The target is a glutaredoxin family protein from Burkholderiaceae.

Target sequence: MKRASGAPFVLYGRAWCHLCEDMRAELEPIAARHGLGVEWIDIDEDPLLEARYNERVPVLMLDGVELCQYRLDVRAVNAALDAREPRGR

Starting antibody Fv, numbered sequentially along each chain: VH: QVQLQETGGGLVQPGASMKLSCKASGFTLPNNILYWVRQRPGQGLEWVAWIIEVIDKFDYNDKVKGRATITRDTSSNTAYLQMSSLTSEDTAVYYCAREYGPKTYWGQGTTVTVSS VL: DIVLTQTPLTLPVSPGQRATISCRASQSLYKFGKNRLQWYQQKPGQPPKLLVYWASNLASGVPARFSGSGSGTDFTLTIHPVEPEDFATYFCQQSLQLPYTFGGGTKLEIK

In silico complex, binder last:
Amino acid sequence: MKRASGAPFVLYGRAWCHLCEDMRAELEPIAARHGLGVEWIDIDEDPLLEARYNERVPVLMLDGVELCQYRLDVRAVNAALDAREPRGR
Amino acid sequence: QVQLQETGGGLVQPGASMKLSCKASGFTLPNNILYWVRQRPGQGLEWVAWIIEVIDKFDYNDKVKGRATITRDTSSNTAYLQMSSLTSEDTAVYYCAREYGPKTYWGQGTTVTVSS
Amino acid sequence: DIVLTQTPLTLPVSPGQRATISCRASQSLYKFGKNRLQWYQQKPGQPPKLLVYWASNLASGVPARFSGSGSGTDFTLTIHPVEPEDFATYFCQQSLQLPYTFGGGTKLEIK
């Protein structure tokens, strides 16, 4: 069972995107270690998202803040996770 | 339309260099993979090189490593494959290919013949 | 690099019959709910034409007599019934990881 609803990580991508799949594969283990979900959003299913993100995917968000694009920035992710997590979890 | 057109093939002497071009039209996704594939006479498809421009990441088949360079000119939406020290093993039809949606788009191919 | 092994190398069939072409991958091609295997058709003097993507999805404009199946490491392209325009060479291709690699091809020949 998922512990959290509304995944705090949001990854904007598209179905046929090597960079998007690479970022997702690298992110999912990190998110899992912190008990956080990853919401995958296919920008081609929403014209507004396609217009905004087209050539920019993959784009990774945490709590609505953009952390990186194209490649996973593990340092930025870890820094954002450190700033986010409550003490004692 | 999305169209890819390769140019730059022809007859070359052993030891010479070549520079192949792949011009794309109706297609501007630099975050997708662009790759070169060749096909020797009567044989299958063999990857030659690939690039993802937005992360400056690329690689080459071991058979061409050290003598091949893949580049792009985004202002002209054109990719290039340059190879030096050509041998008869490099005689092939060279295709460029790019992913877009559920499709990979292929050019028509350009033939390179390395004469002995 | 992921190796794709196609069998048979040559497949003689008569029009109206069923053709079955196999592709075996050196590792599973399954990732994020999809098997990352494509099938292409190539006629002499032409570039490859996509028939099937992600193992079983028929590309736009491709006749329903073509179908793909399989998962993991074992994949099949089926043509039924074979039509005269289907005599060509068929390649599998994996898109799981770079470099994208191709099978050696299967030449479909008139029997």

All structures and binding effects here come from computation, not measurement.

## Round 1: VH 101

Swap in VH G101K and the binder ends up a stronger predicted binder than the starting design. Gly101, in CDR-H3, only grazes the target's Trp16. Lysine reaches the target's Asp44 and forms a salt bridge with Glu50, so a long, positive side chain seems to suit this acidic patch. This design becomes the incumbent.

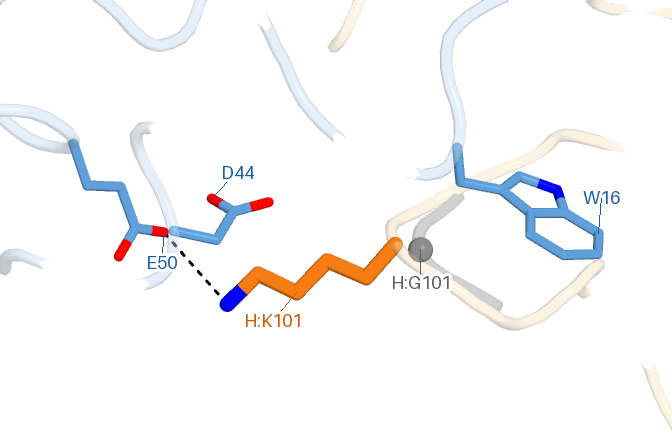
VH G101K near Trp16, Asp44 and Glu50, with the old side chain gray, the new one orange and target residues blue. Each close-up shows one of several predicted models, with close polar atoms joined by dashes; the discussion ignores those that don't recur across predictions.

## Round 2: VH 32

VH N32L on the binder: predicted binding up against the incumbent. This CDR-H1 position trades a hydrogen bond to the target's Trp16 backbone for contact with Cys17, while VH Ile33 settles against the target's His18. Nonpolar packing may be worth more here than the lost bond. The edit stays.

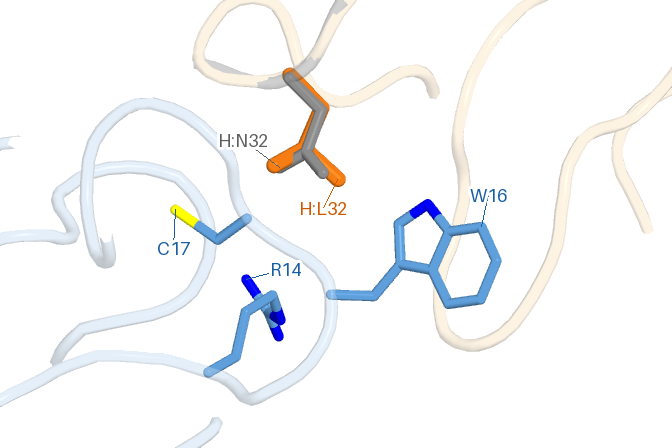
VH N32L with the target's Arg14, Trp16 and Cys17.

## Round 3: VL 32

VL F32I, compared with the incumbent, is predicted to reduce affinity. Phe32, in CDR-L1, lies across Glu21, Arg24 and Ala25 on a target helix. Isoleucine no longer reaches Ala25, suggesting that the broad ring covers this surface better. Phenylalanine stays.

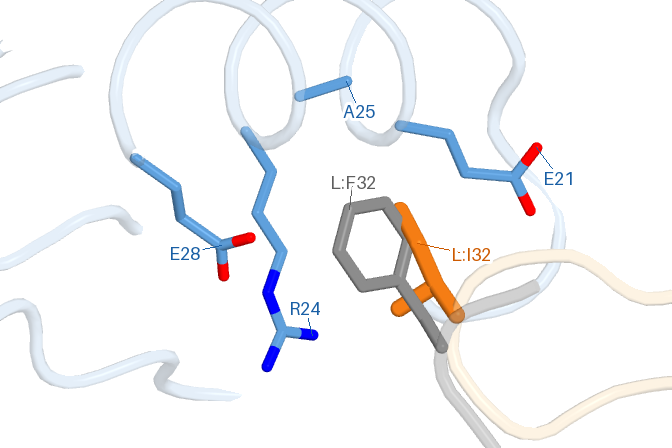
VL F32I with the target's Glu21, Arg24, Ala25 and Glu28.

## Round 4: VH 29 and 32, VL 36 and 100

Swap in VH L29D and L32I with VL R36V and Y100V, and the binder ends up much weaker in the prediction. VH Asp29 puts a negative charge beside the target's Glu55, and VH Ile32 touches Trp16 instead of Cys17. Neither valine holds a contact, so the VL Arg36 salt bridge to Glu21 disappears. Both charge changes are plausible culprits, though neither is isolated. The set is dropped.

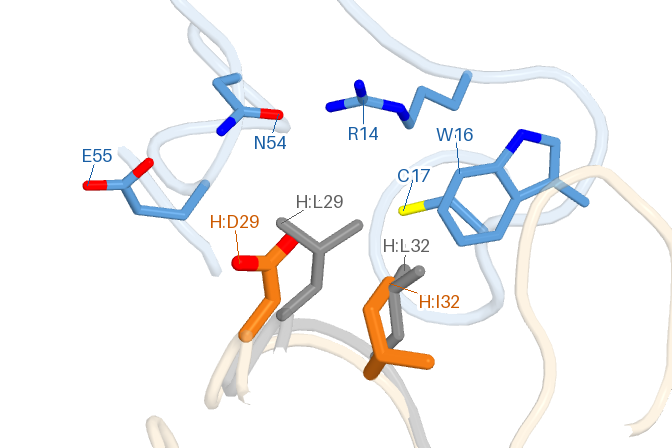
VH L29D and L32I with the target's Arg14, Trp16, Cys17, Asn54 and Glu55.

## Round 5: VH 54 and 102

VH V54K and P102I on the binder: predicted binding far down. Lys54, in CDR-H2, meets the target's Tyr70 as valine does, and Ile102, in CDR-H3, makes firmer contact with Trp16 than proline. However, VH Ile55 loses Tyr70 and VH Asn31 loses its hydrogen bond to the Glu55 backbone. Either edit could be unsettling the loops, and neither is kept.

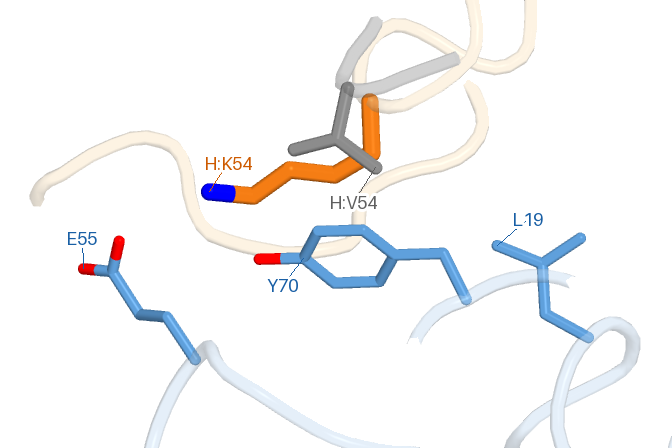
VH V54K with the target's Leu19, Glu55 and Tyr70.

## Round 6: VH 31

VH N31R, compared with the incumbent, is predicted to reduce affinity sharply. Asn31, in CDR-H1, hydrogen-bonds to the backbone of the target's Glu55 and Val57 and rests against Tyr70. Arginine finds no lasting contact, and VH Leu29 and Leu32 lose contacts too. It is probably too long for the space, so asparagine remains.

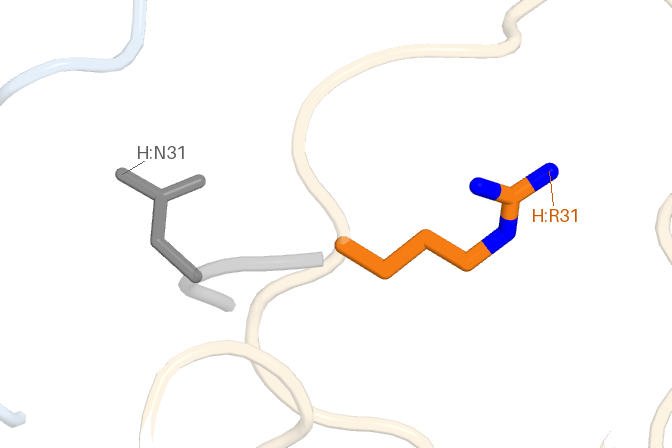
VH N31R, with the old binder overlaid on the new pose and no target residue near enough to draw.

## Round 7: VH 101

Swap in VH K101R and the binder ends up with weaker predicted binding. Arginine keeps the salt bridge to the target's Glu50 and adds another to Asp44, while both side chains sit near the like-charged Arg14. These contacts do not explain the decline, a reminder that an extra salt bridge need not help. Lysine stays.

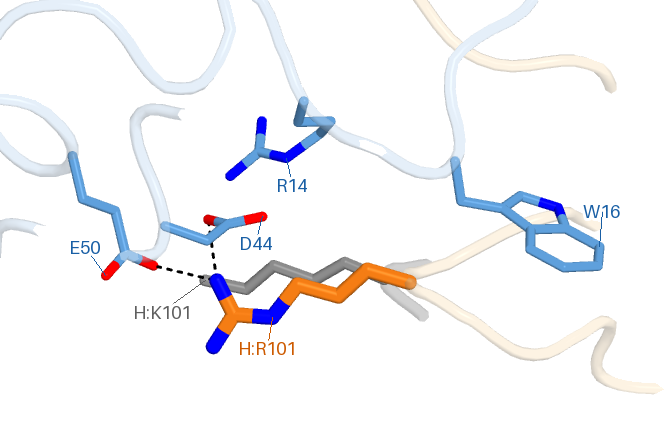
VH K101R with the target's Arg14, Trp16, Asp44 and Glu50.

## Round 8: VL 31 and 36

VL K31R and R36H on the binder: predicted binding up. In CDR-L1, Lys31 only skims the target helix by this stage, whereas Arg31 forms salt bridges with Glu21 and Asp22. His36 replaces a salt bridge to Glu21 with a hydrogen bond, and VL Lys34 now engages Glu21 and the Ala15 backbone. The loop appears better matched to these acids, and both edits carry forward, sharing the credit.

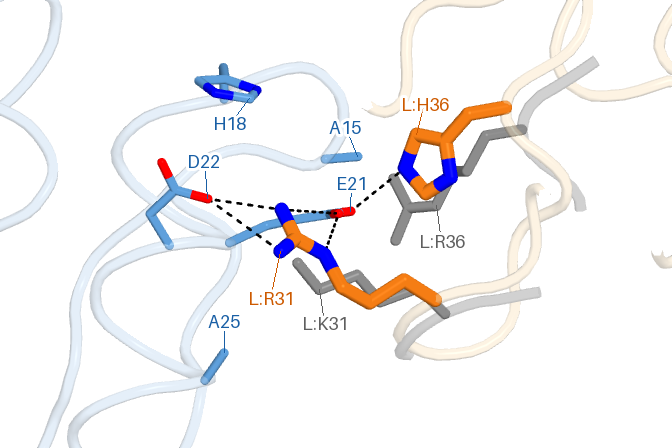
VL K31R and R36H with the target's Ala15, His18, Glu21, Asp22 and Ala25.

## Round 9: VH 31 and 52, VL 32 and 36

VH N31L and I52W with VL F32W and H36Y, compared with the incumbent, are predicted to reduce affinity greatly. The original residues touch the target around Glu55, Leu19, Ala25 and Glu21, respectively. The added bulk may crowd the interface, but the modelled pose is too uncertain to assign new contacts. The incumbent holds.

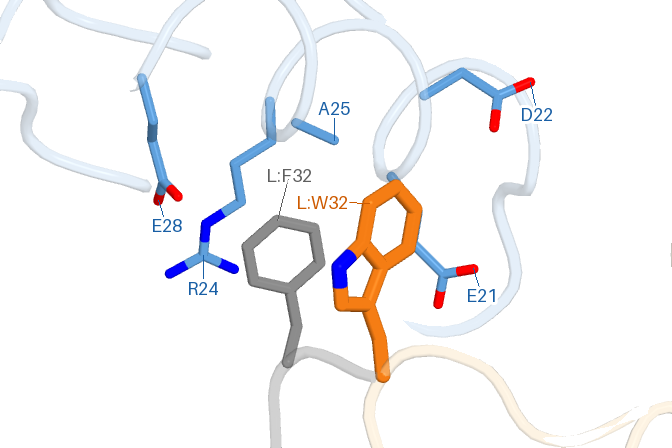
VL F32W with the target's Glu21, Asp22, Arg24, Ala25 and Glu28.

## Round 10: VH 29

Swap in VH L29S and the binder ends up a weaker predicted binder. Leu29, in CDR-H1, leans on the target's Glu55, which the shorter serine hardly reaches. In this setting, nothing seems to make up for the lost packing. The edit is set aside.

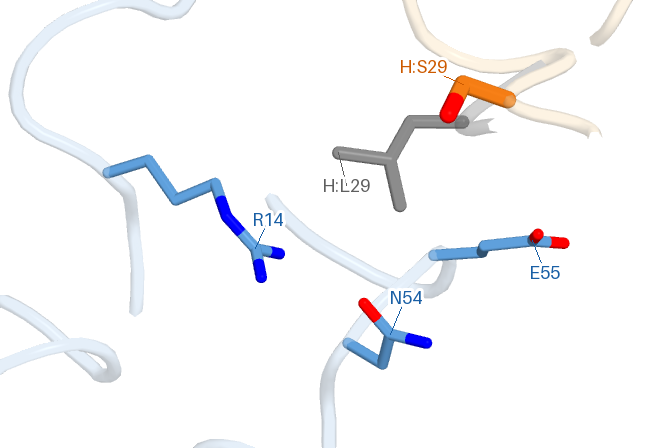
VH L29S with the target's Arg14, Asn54 and Glu55.

## Round 11: VL 31

VL R31H on the binder: predicted binding far down. Histidine, shorter and mostly uncharged, loses the salt bridges to the target's Glu21 and Asp22, and VL Phe32 also slips off Glu21. This points to reach and positive charge as the useful properties here. Arginine stays.

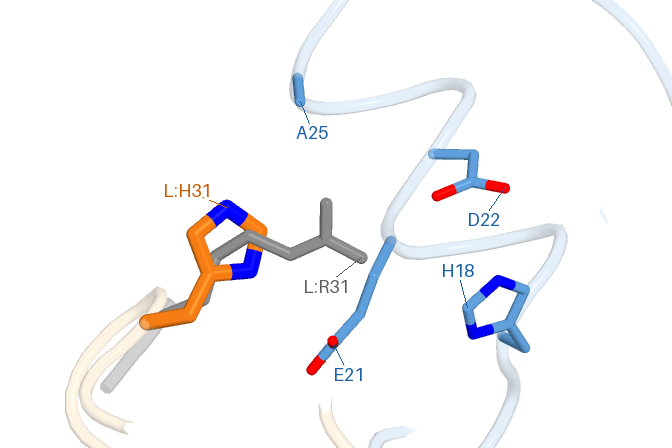
VL R31H with the target's His18, Glu21, Asp22 and Ala25.

## Round 12: VH 29 and 103, VL 30 and 96

VH L29S and K103T with VL Y30L and L96Y, compared with the incumbent, are predicted to enhance affinity. None of the new side chains makes more than a glancing contact. Instead, CDR-H1 rearranges: VH Thr28 and Pro30 engage the target's Asn54, VH Leu32 meets Leu19, and VH Asn31 gives up its bonds to the Glu55 and Val57 backbone.

The benefit looks indirect. Since L29S alone lowers predicted binding, its companions evidently matter, though which one is unclear. All four edits carry forward.

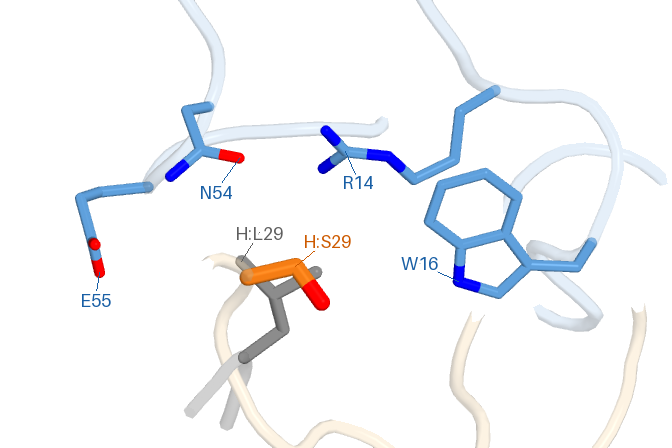
VH L29S with the target's Arg14, Trp16, Asn54 and Glu55.

## Round 13: VH 30, 55, 99 and 100

Swap in VH P30F, I55E, E99Q and Y100S, and the binder ends up weaker in the prediction. Phe30 loses proline's fit against the target's Asn54 and Glu55. VH Glu55 gains a salt bridge to Arg71 but surrenders Tyr70. Gln99 bonds to the backbone of Trp16 instead of His18, and position 100 stays peripheral. Lost packing may outweigh the new charge pair, and the set is discarded.

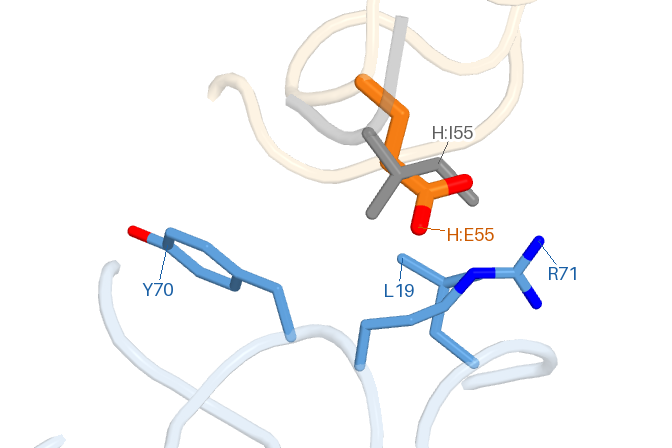
VH I55E with the target's Leu19, Tyr70 and Arg71.

## Round 14: VH 30, 32 and 103, VL 36

VH P30L, L32S and T103S with VL H36R on the binder: predicted binding far down. VH Ser103 meets the target's Trp16 and VL Arg36 regains its Glu21 salt bridge. But VH positions 30 and 32 let go of Asn54, Glu55 and Leu19, and VH Ile55 loses Tyr70. A loosened VH contact surface is the likely cost. None of the edits is kept.

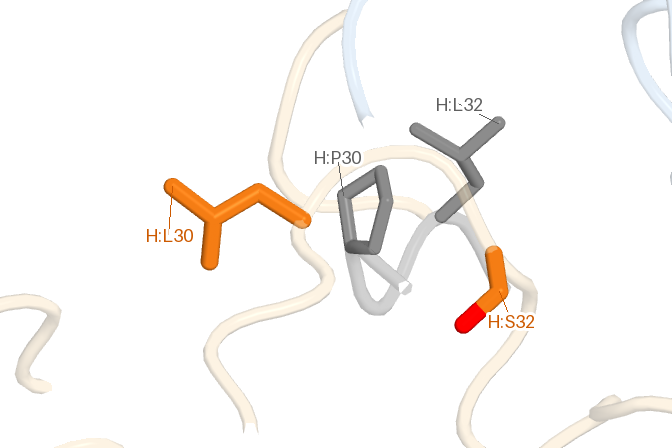
VH P30L and L32S, with the old binder overlaid on the new pose and no target residue near enough to draw.

## Round 15: VH 100, VL 95

VH Y100K and VL S95A, compared with the incumbent, are predicted to reduce affinity steeply. Lys100 loses tyrosine's light touch on the target's Trp16, and CDR-L3 position 95 loses its backbone hydrogen bond to His18. VH Thr28 and Pro30 also leave Asn54, hinting at a wider shift that cannot be pinned on either edit. Both are dropped.

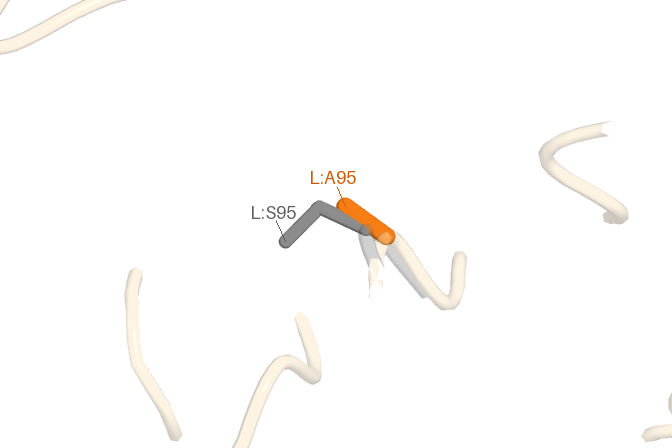
VL S95A, with no target residue near enough to draw.

## Round 16: VH 52 and 99

Swap in VH I52S and E99M and the binder ends up with much weaker predicted binding. The edits remove a nonpolar partner for the target's Leu19 and the carboxylate that bonds to the His18 backbone. Either loss could matter, but no reliable pose emerges to confirm it. The incumbent stands.

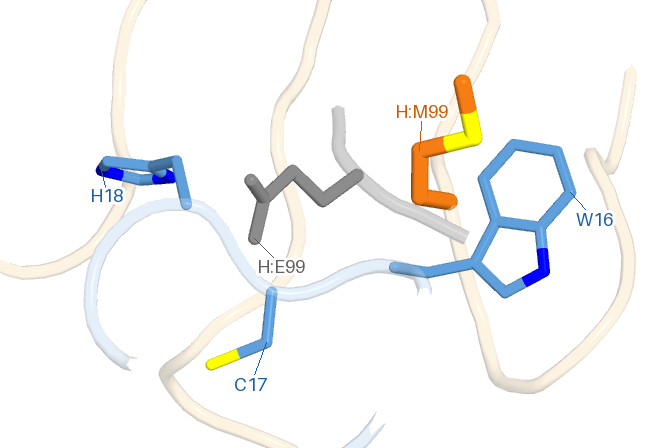
VH E99M with the target's Trp16, Cys17 and His18.

## What the target wants

The best design comes from round 12 and is predicted to bind far better than the start, with a confidently modelled interface. It carries VH L29S, N32L, G101K and K103T, and VL Y30L, K31R, R36H and L96Y.

Final sequence: VH: QVQLQETGGGLVQPGASMKLSCKASGFTSPNLILYWVRQRPGQGLEWVAWIIEVIDKFDYNDKVKGRATITRDTSSNTAYLQMSSLTSEDTAVYYCAREYKPTTYWGQGTTVTVSS VL: DIVLTQTPLTLPVSPGQRATISCRASQSLLRFGKNHLQWYQQKPGQPPKLLVYWASNLASGVPARFSGSGSGTDFTLTIHPVEPEDFATYFCQQSYQLPYTFGGGTKLEIK

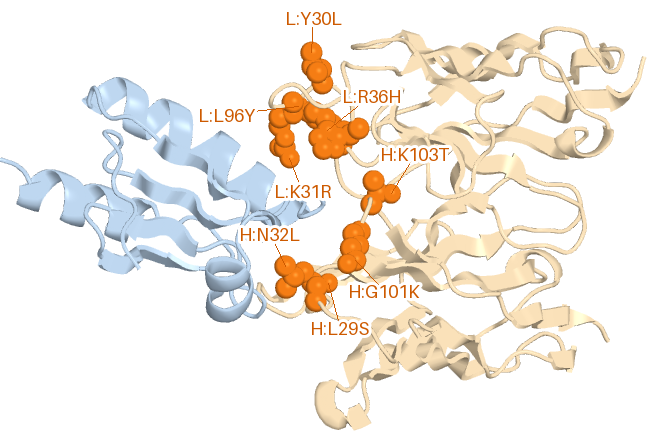
The final complex, with the target pale blue, the binder pale orange and side chains changed from the start as orange spheres.

At the target's Glu21 and Asp22, the predictions favor long, positive side chains, supplied by VL Arg31 and Lys34 and supported by a hydrogen bond from VL His36. Beside them, the ring of VL Phe32 covers the helix better than isoleucine.

Elsewhere they favor nonpolar packing: VH Leu32 and Ile52 on the target's Leu19, VH Val54 and Ile55 on Tyr70, and VH Pro30 on Asn54 and Glu55. The target's His18 takes hydrogen bonds from VH Glu99 and from VL Ser95 and Tyr100. Lysine beats both glycine and arginine at VH 101, though it ends up against Trp16, alongside VL Trp54, without its earlier salt bridge.

The clearest things to avoid are arginine at VH 31 and histidine at VL 31. Combined edits also caution, less directly, against an acid beside the target's Glu55, several bulky replacements at once, and trading established packing for a new salt bridge.